# Design review: a minibinder for a Gluconobacter AlpA family protein

The target is an AlpA family phage regulatory protein from Gluconobacter.

Target sequence: MFEMSETLDQLLTAQEVAGKLRTTQSNLYRKIKAGRFPAPIQLSVRCVRWRESDVVRWLNSLPTSAPSEADLETA

Starting binder sequence: SNEDDEEMDKIADEEGVTSPRVKLIFRIAMKLAFKKGFLIPPEDMKEILRKLKKSGKPVTPKTMAEAVKEVFPATPDNLEEEIEEKLKKNQ

The predicted pose of the binder on its target:
Amino acid sequence: MFEMSETLDQLLTAQEVAGKLRTTQSNLYRKIKAGRFPAPIQLSVRCVRWRESDVVRWLNSLPTSAPSEADLETA
Amino acid sequence: SNEDDEEMDKIADEEGVTSPRVKLIFRIAMKLAFKKGFLIPPEDMKEILRKLKKSGKPVTPKTMAEAVKEVFPATPDNLEEEIEEKLKKNQ
Repeated sequence: MFEMSETLDQLLTAQEVAGKLRTTQSNLYRKIKAGRFPAPIQLSVRCVRWRESDVVRWLNSLPTSAPSEADLETA
Repeated sequence: SNEDDEEMDKIADEEGVTSPRVKLIFRIAMKLAFKKGFLIPPEDMKEILRKLKKSGKPVTPKTMAEAVKEVFPATPDNLEEEIEEKLKKNQ
């Protein structure tokens, strides 16, 4: 019963999130500001993290046939 | 990435910051902050540049790190040193 990492919800930095989305810092910021990406956990001023589960859930909610240009306008 | 470099250069141009060396120090500082888990809005990037410009001081790793910390007090204390290290590799 020592598989603790299987249930761990990893906290991701903005750089790691941008890497997973294959996008830039600028584009990630625009999605967050537009409400088109989950709001981060704020550890301190501008120091932010995301739960990996929240990022995955957001990715799974995207349309599979054709991404909306309004949702991905800069990607 | 090159797209982030272009965006940061555009922000600098909008603030009247045209020196290639100042732009390089700025890009390095912003990328280091991003790597350390900060997400800095364009308005805060502009504020950093405005403080540097109004100070009249030469833009160096030290003055850049001070300007960043003034806007974001949680900035790591070693930012100046890391900027210096990146500059040596990019020269």

All structures and binding outcomes here are computed predictions, not experimental measurements.

## The central loop and first helix

The first variant combines F38E, I40T and D44Q, and is predicted to underperform the starting design by a wide margin. In the starting binder, loop residue Phe38 packs against the target's Arg46 and Cys47, Ile40 grazes the target's Gln25, and Asp44, in the third helix, forms a salt bridge with Arg46. The variant has no reliable docked model. Losing both an aromatic surface and a charge partner at Arg46 is a plausible cause, but the substitutions cannot be judged separately. None is kept.

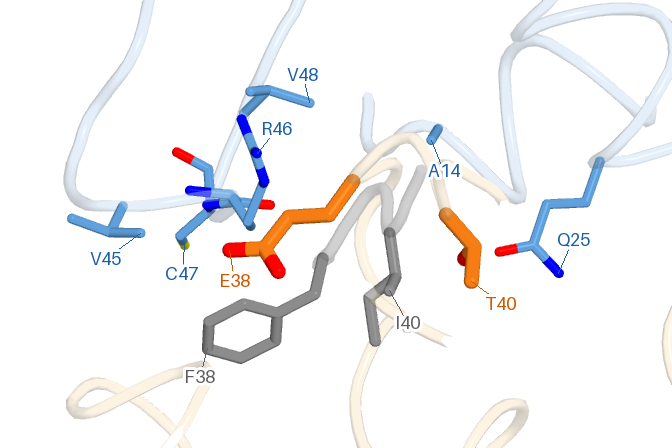
F38E and I40T, laid onto the earlier design's pose near the target's Ala14, Gln25 and Val45 to Val48, with old side chains in gray, new ones in orange and target residues in blue. Only one of the repeated predictions is pictured each time, with dashes for its possible hydrogen bonds; a bond that most other predictions lack is treated as absent in the text.

Introduced into the starting binder, M8R is a predicted setback for binding. Met8 sits in the binder's first helix without a stable target contact, and with arginine there the complex cannot be modelled with confidence. The contacts offer no explanation, and the starting design stands.

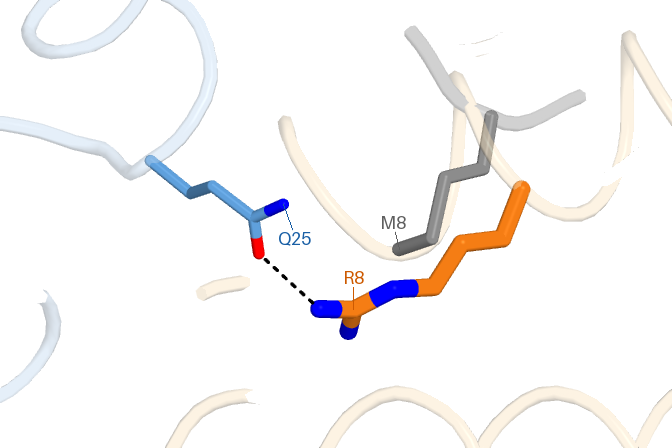
M8R beside the target's Gln25.

The modelled interaction between the target and the E3Q variant is essentially unaffected. Glu3, near the beginning of the binder's first helix, rests against the target's Thr24 and hydrogen bonds to Asn27, and glutamine does the same. The amide has a similar reach and remains polar, so these particular contacts appear not to need a charge. Glu3 is retained.

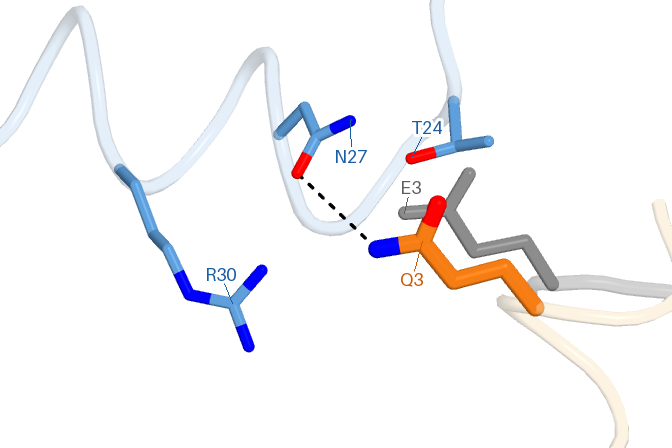
E3Q with the target's Thr24, Asn27 and Arg30.

Together, P41L and A74L have an unfavorable predicted effect on binding. Pro41, in the binder's central loop, packs against the target's Tyr29 and Arg46, while Ala74, in a later loop, only brushes the target's Ser44. The variant yields no dependable binding pose. Either larger side chain might crowd the interface, and removing the proline could loosen the loop, but the pair does not distinguish these possibilities. Both are dropped.

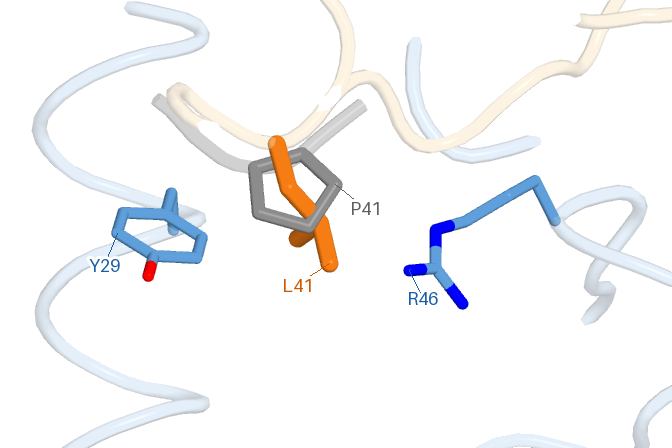
P41L with the target's Tyr29 and Arg46.

I'd call the combination of P41I, F72M and K86L a predicted winner for binding the target. The binder's Ile41 keeps the proline's packing against the target's Tyr29 and Arg46, and Met72 takes over from Phe72 in another loop against Arg46. Position 86, in the fifth helix, makes no lasting target contact as either lysine or leucine. Elsewhere, the binder's Asp44 now packs against Arg46, and its Leu39 loses contact with Tyr29.

A branched isoleucine and a flexible methionine may fit better around the arginine's long side chain, although no single substitution can take the credit. All three are carried forward in what is now the best design so far.

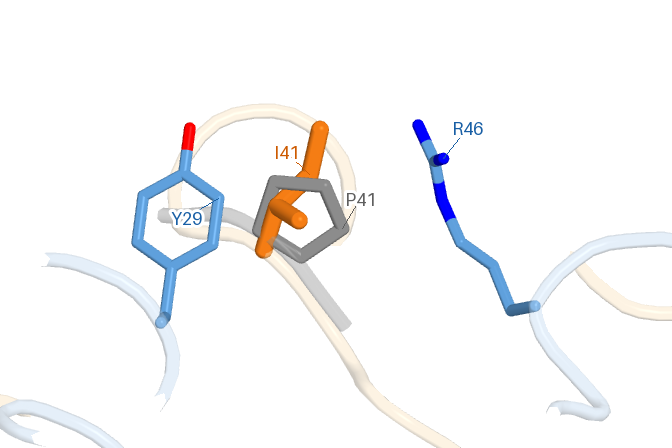
P41I with the target's Tyr29 and Arg46.

Against that design, I40P is predicted to come out ahead. The binder's Ile40 makes only glancing contact with the target's Gln25, and proline lightly touches both Gln25 and Arg46. The clearer changes lie elsewhere: the binder's Leu39 now packs against Gln25, and its Glu3 gains a hydrogen bond to the target's Thr24. Proline restricts backbone rotation, so it may help by holding the loop in a shape that suits the target. I40P is kept.

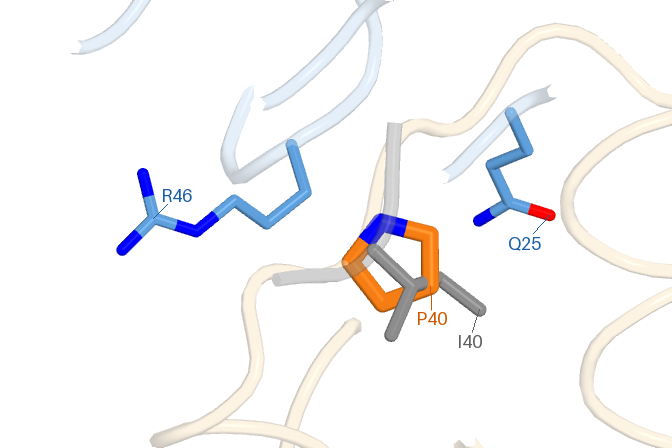
I40P with the target's Gln25 and Arg46.

## Polar contacts around the target's Arg46 and Thr24 to Arg30

In this binder, D44N is a major setback for predicted binding. The binder's Asp44 both packs against the target's Arg46 and forms a salt bridge with it, whereas the asparagine variant has no trustworthy pose. Asparagine is almost the same size and shape, which points to the negative charge as the important feature. That reading also fits the earlier variant containing D44Q, another neutral amide. Asp44 stays.

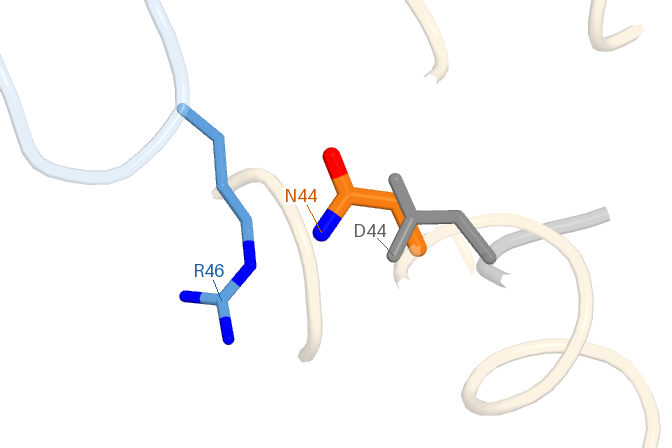
D44N beside the target's Arg46.

With E7D, the predicted interaction is about the same as for the best design so far. Glu7, in the binder's first helix, formed a salt bridge with the target's Arg30 in the starting design but now merely skims Ser26. The shorter aspartate hydrogen bonds to Ser26 and restores the bridge. These additions bring no clear gain, perhaps because exposed polar groups must give up water to pair, or because the binder's Glu3 already engages Arg30 in the best design so far. Glu7 is left in place.

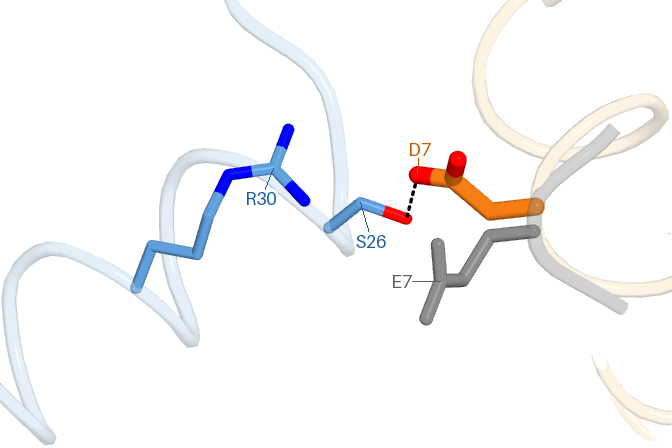
E7D with the target's Ser26 and Arg30.

The computed effect of E3L on binding is strongly unfavorable. At this stage the binder's Glu3 packs against and hydrogen bonds to the target's Thr24, alongside its salt bridge with Arg30. Leucine can supply neither polar interaction, and the variant does not settle into a credible pose. Since glutamine was tolerated, the position seems to need a polar side chain. That comparison came before Glu3 paired with Arg30, however, so the charge may matter more now. Glu3 remains.

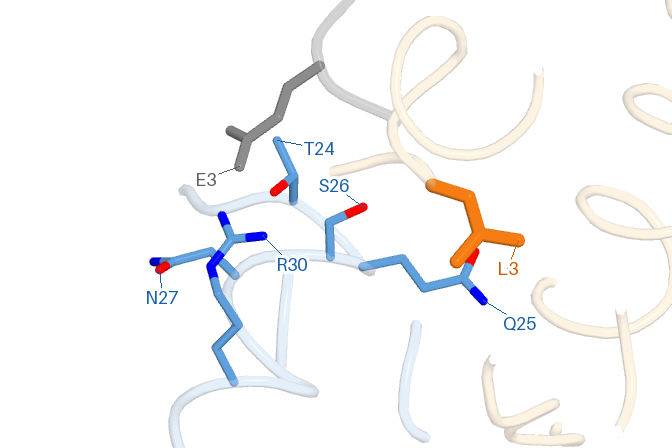
E3L, laid onto the earlier design's pose, with the target's Thr24, Gln25, Ser26, Asn27 and Arg30.

I'd call D4T a loser for predicted binding, and by a large margin. Asp4, in the binder's first helix, hydrogen bonds to the backbone of the target's Gln25 and Ser26 and to the Ser26 side chain, and also packs against Gln25. Threonine retains only faint contact with those residues. A carboxylate is well suited to capping the free backbone NH groups at the start of a helix, which is where these target residues sit, and a lone hydroxyl probably cannot substitute. The aspartate stays.

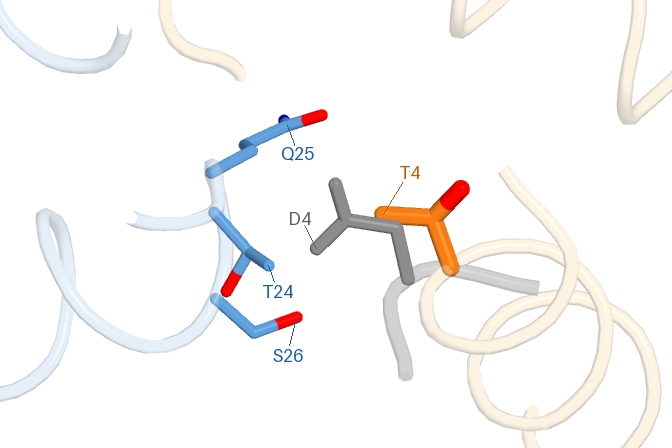
D4T with the target's Thr24, Gln25 and Ser26.

## Packing along the target's Ser44 to Val48

On its own, A74L is predicted to underperform the best design so far. Leucine turns the binder's marginal contact with the target's Ser44 into real packing, and the binder's Leu39 picks up the target's Val48. The added contacts do not explain the decline, though a bulky hydrophobic group may be a poor partner for a small polar serine. The result also suggests that the earlier P41L and A74L outcome should not be pinned on P41L alone. Ala74 is retained.

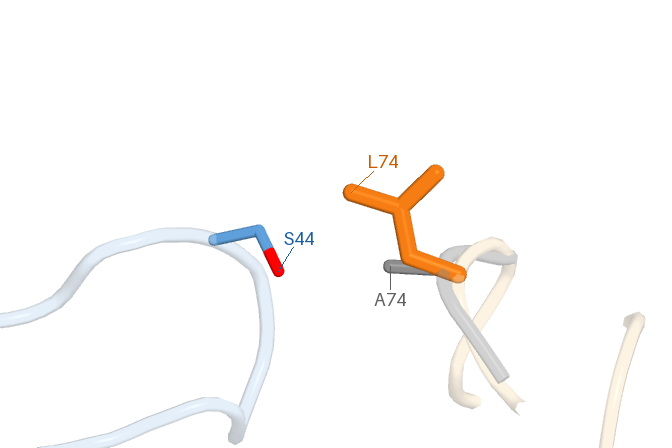
A74L beside the target's Ser44.

Introduced together, F38Y and M72V are a large predicted setback. The binder's Phe38 lies against the target's Arg46 and Cys47, but tyrosine keeps only the Cys47 contact. Valine at binder position 72 still packs against Arg46, as methionine does, while the binder's Leu39 loses the target's Ala14. The added hydroxyl may displace the ring and shift the loop, or the shorter valine may support the arginine less well. Neither substitution is isolated, and neither is kept.

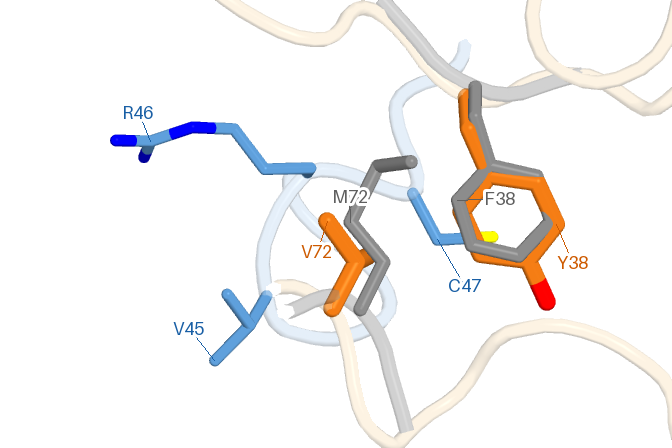
F38Y and M72V with the target's Val45, Arg46 and Cys47.

## Around the target's Gln25 and Tyr29

The interaction between the target and the variant carrying M8R and T75I is predicted to benefit. Where the binder's Met8 has no persistent contact, Arg8 hydrogen bonds to the target's Gln25, a natural role for a long side chain tipped with hydrogen bond donors. Binder loop position 75 has no stable target contact as threonine or isoleucine. The binder's Leu39 also gains packing against the target's Val48, while its Glu3 loses the hydrogen bond to Thr24.

M8R alone was unfavorable in the starting design, so arginine is not simply better here. The intervening substitutions may have positioned it to reach Gln25, or T75I may supply the gain indirectly. Both are carried forward.

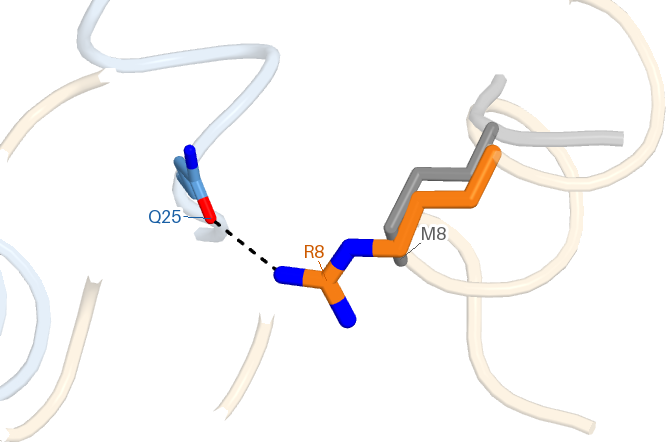
M8R with the target's Gln25.

The predicted effect of M45G on binding is favorable. Met45, in the binder's third helix, only just reaches the target's Gln25, and glycine makes no regular contact at all. Nothing new at the interface accounts for the gain. Glycine usually costs helix stability, but removing the side chain might relieve crowding near Gln25 or let the neighboring loop settle. This variant becomes the best design so far.

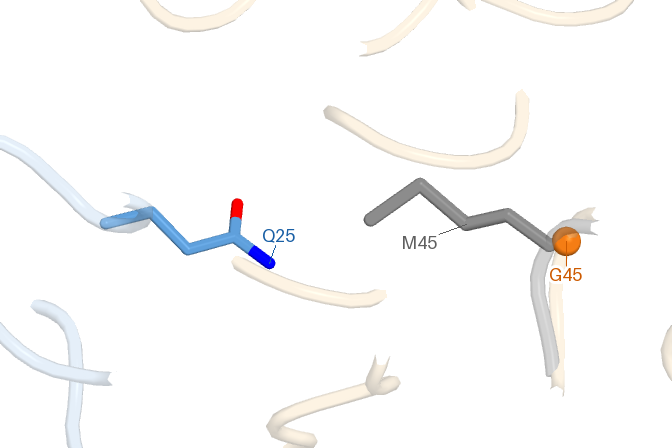
M45G near the target's Gln25.

I'd call E43S neutral for predicted binding. Glu43, also in the binder's third helix, has no sustained contact with the target, and serine comes only into light contact with the target's Arg46. Unlike the charge on neighboring Asp44, this one seems dispensable, presumably because it has no target partner. With no gain from the substitution, Glu43 stays.

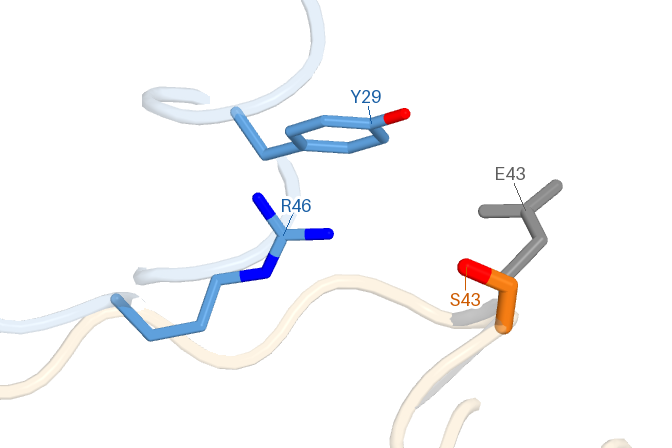
E43S with the target's Tyr29 and Arg46.

P42W is predicted to fall far short of the best design so far. Pro42, at the start of the binder's third helix, packs against the target's Tyr29, while tryptophan holds no consistent target contact despite its size. Proline rings sit well against aromatic faces and suit the first turn of a helix, so the substitution probably sacrifices both fit and backbone shape. Pro42 is retained.

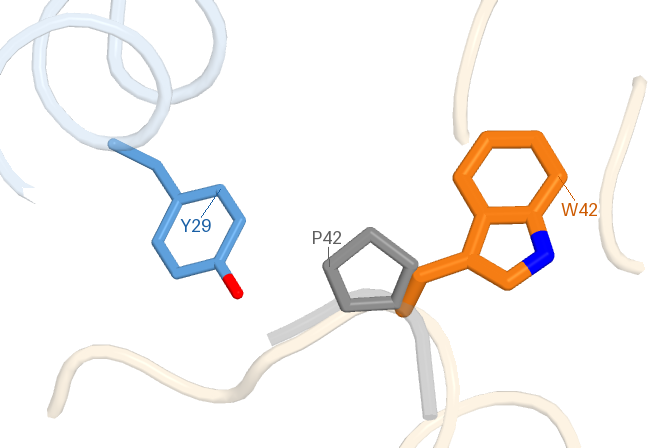
P42W with the target's Tyr29.

## The resulting design and what the target favors

The best design overall carries M8R, I40P, P41I, M45G, F72M, T75I and K86L. It is predicted to bind far better than the starting design, and its interface is modelled with confidence.

Final binder sequence: SNEDDEERDKIADEEGVTSPRVKLIFRIAMKLAFKKGFLPIPEDGKEILRKLKKSGKPVTPKTMAEAVKEVMPAIPDNLEEEIEELLKKNQ

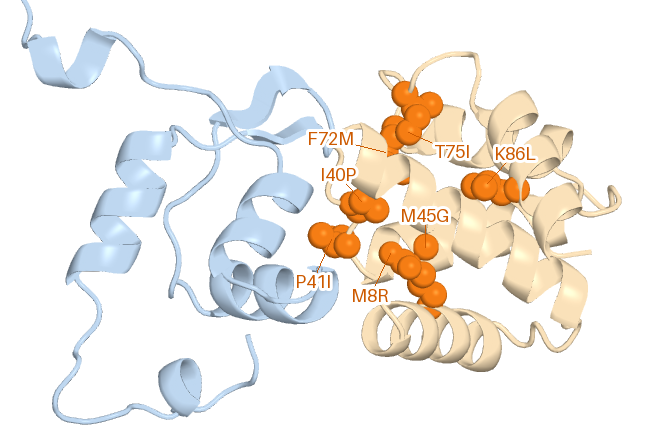
The whole final complex, with the target in pale blue, the binder in pale orange and side chains that differ from the start as orange spheres.

The predictions favor a binder that surrounds the target's Arg46 with nonpolar packing and a negative charge. The binder's Phe38, Ile41 and Met72 supply the packing, and Asp44 supplies the charge. Its Leu39 pairs backbone to backbone with Arg46 and packs against the target's Ala14, Gln25 and Val48, while Pro42 and Ile41 cover the target's Tyr29. Proline is preferred at binder position 40, where its backbone hydrogen bonds to Gln25 in the final model, and glycine is preferred over methionine at 45.

Along the target's Thr24 to Arg30, the predictions favor polar binder side chains: aspartate at 4 for the backbone of Gln25 and Ser26, and glutamate at 3 for Thr24 and Arg30. The binder's Arg8 reaches Gln25, but is supported only in the later design and alongside Ile75. Binder residues Phe34, Lys35 and Gly37 also contact the target around Ala14, Gln15 and Arg49, although their preferences are untested.

The models argue against neutralizing the binder's Asp44, replacing Asp4 with threonine, putting leucine at 3 or 74, or putting tryptophan at 42. Replacing Phe38 also warrants caution, though it was only changed in combination. Positions 7 and 43 tolerate the polar substitutions tried, and an extra contact alone is no assurance of better predicted binding.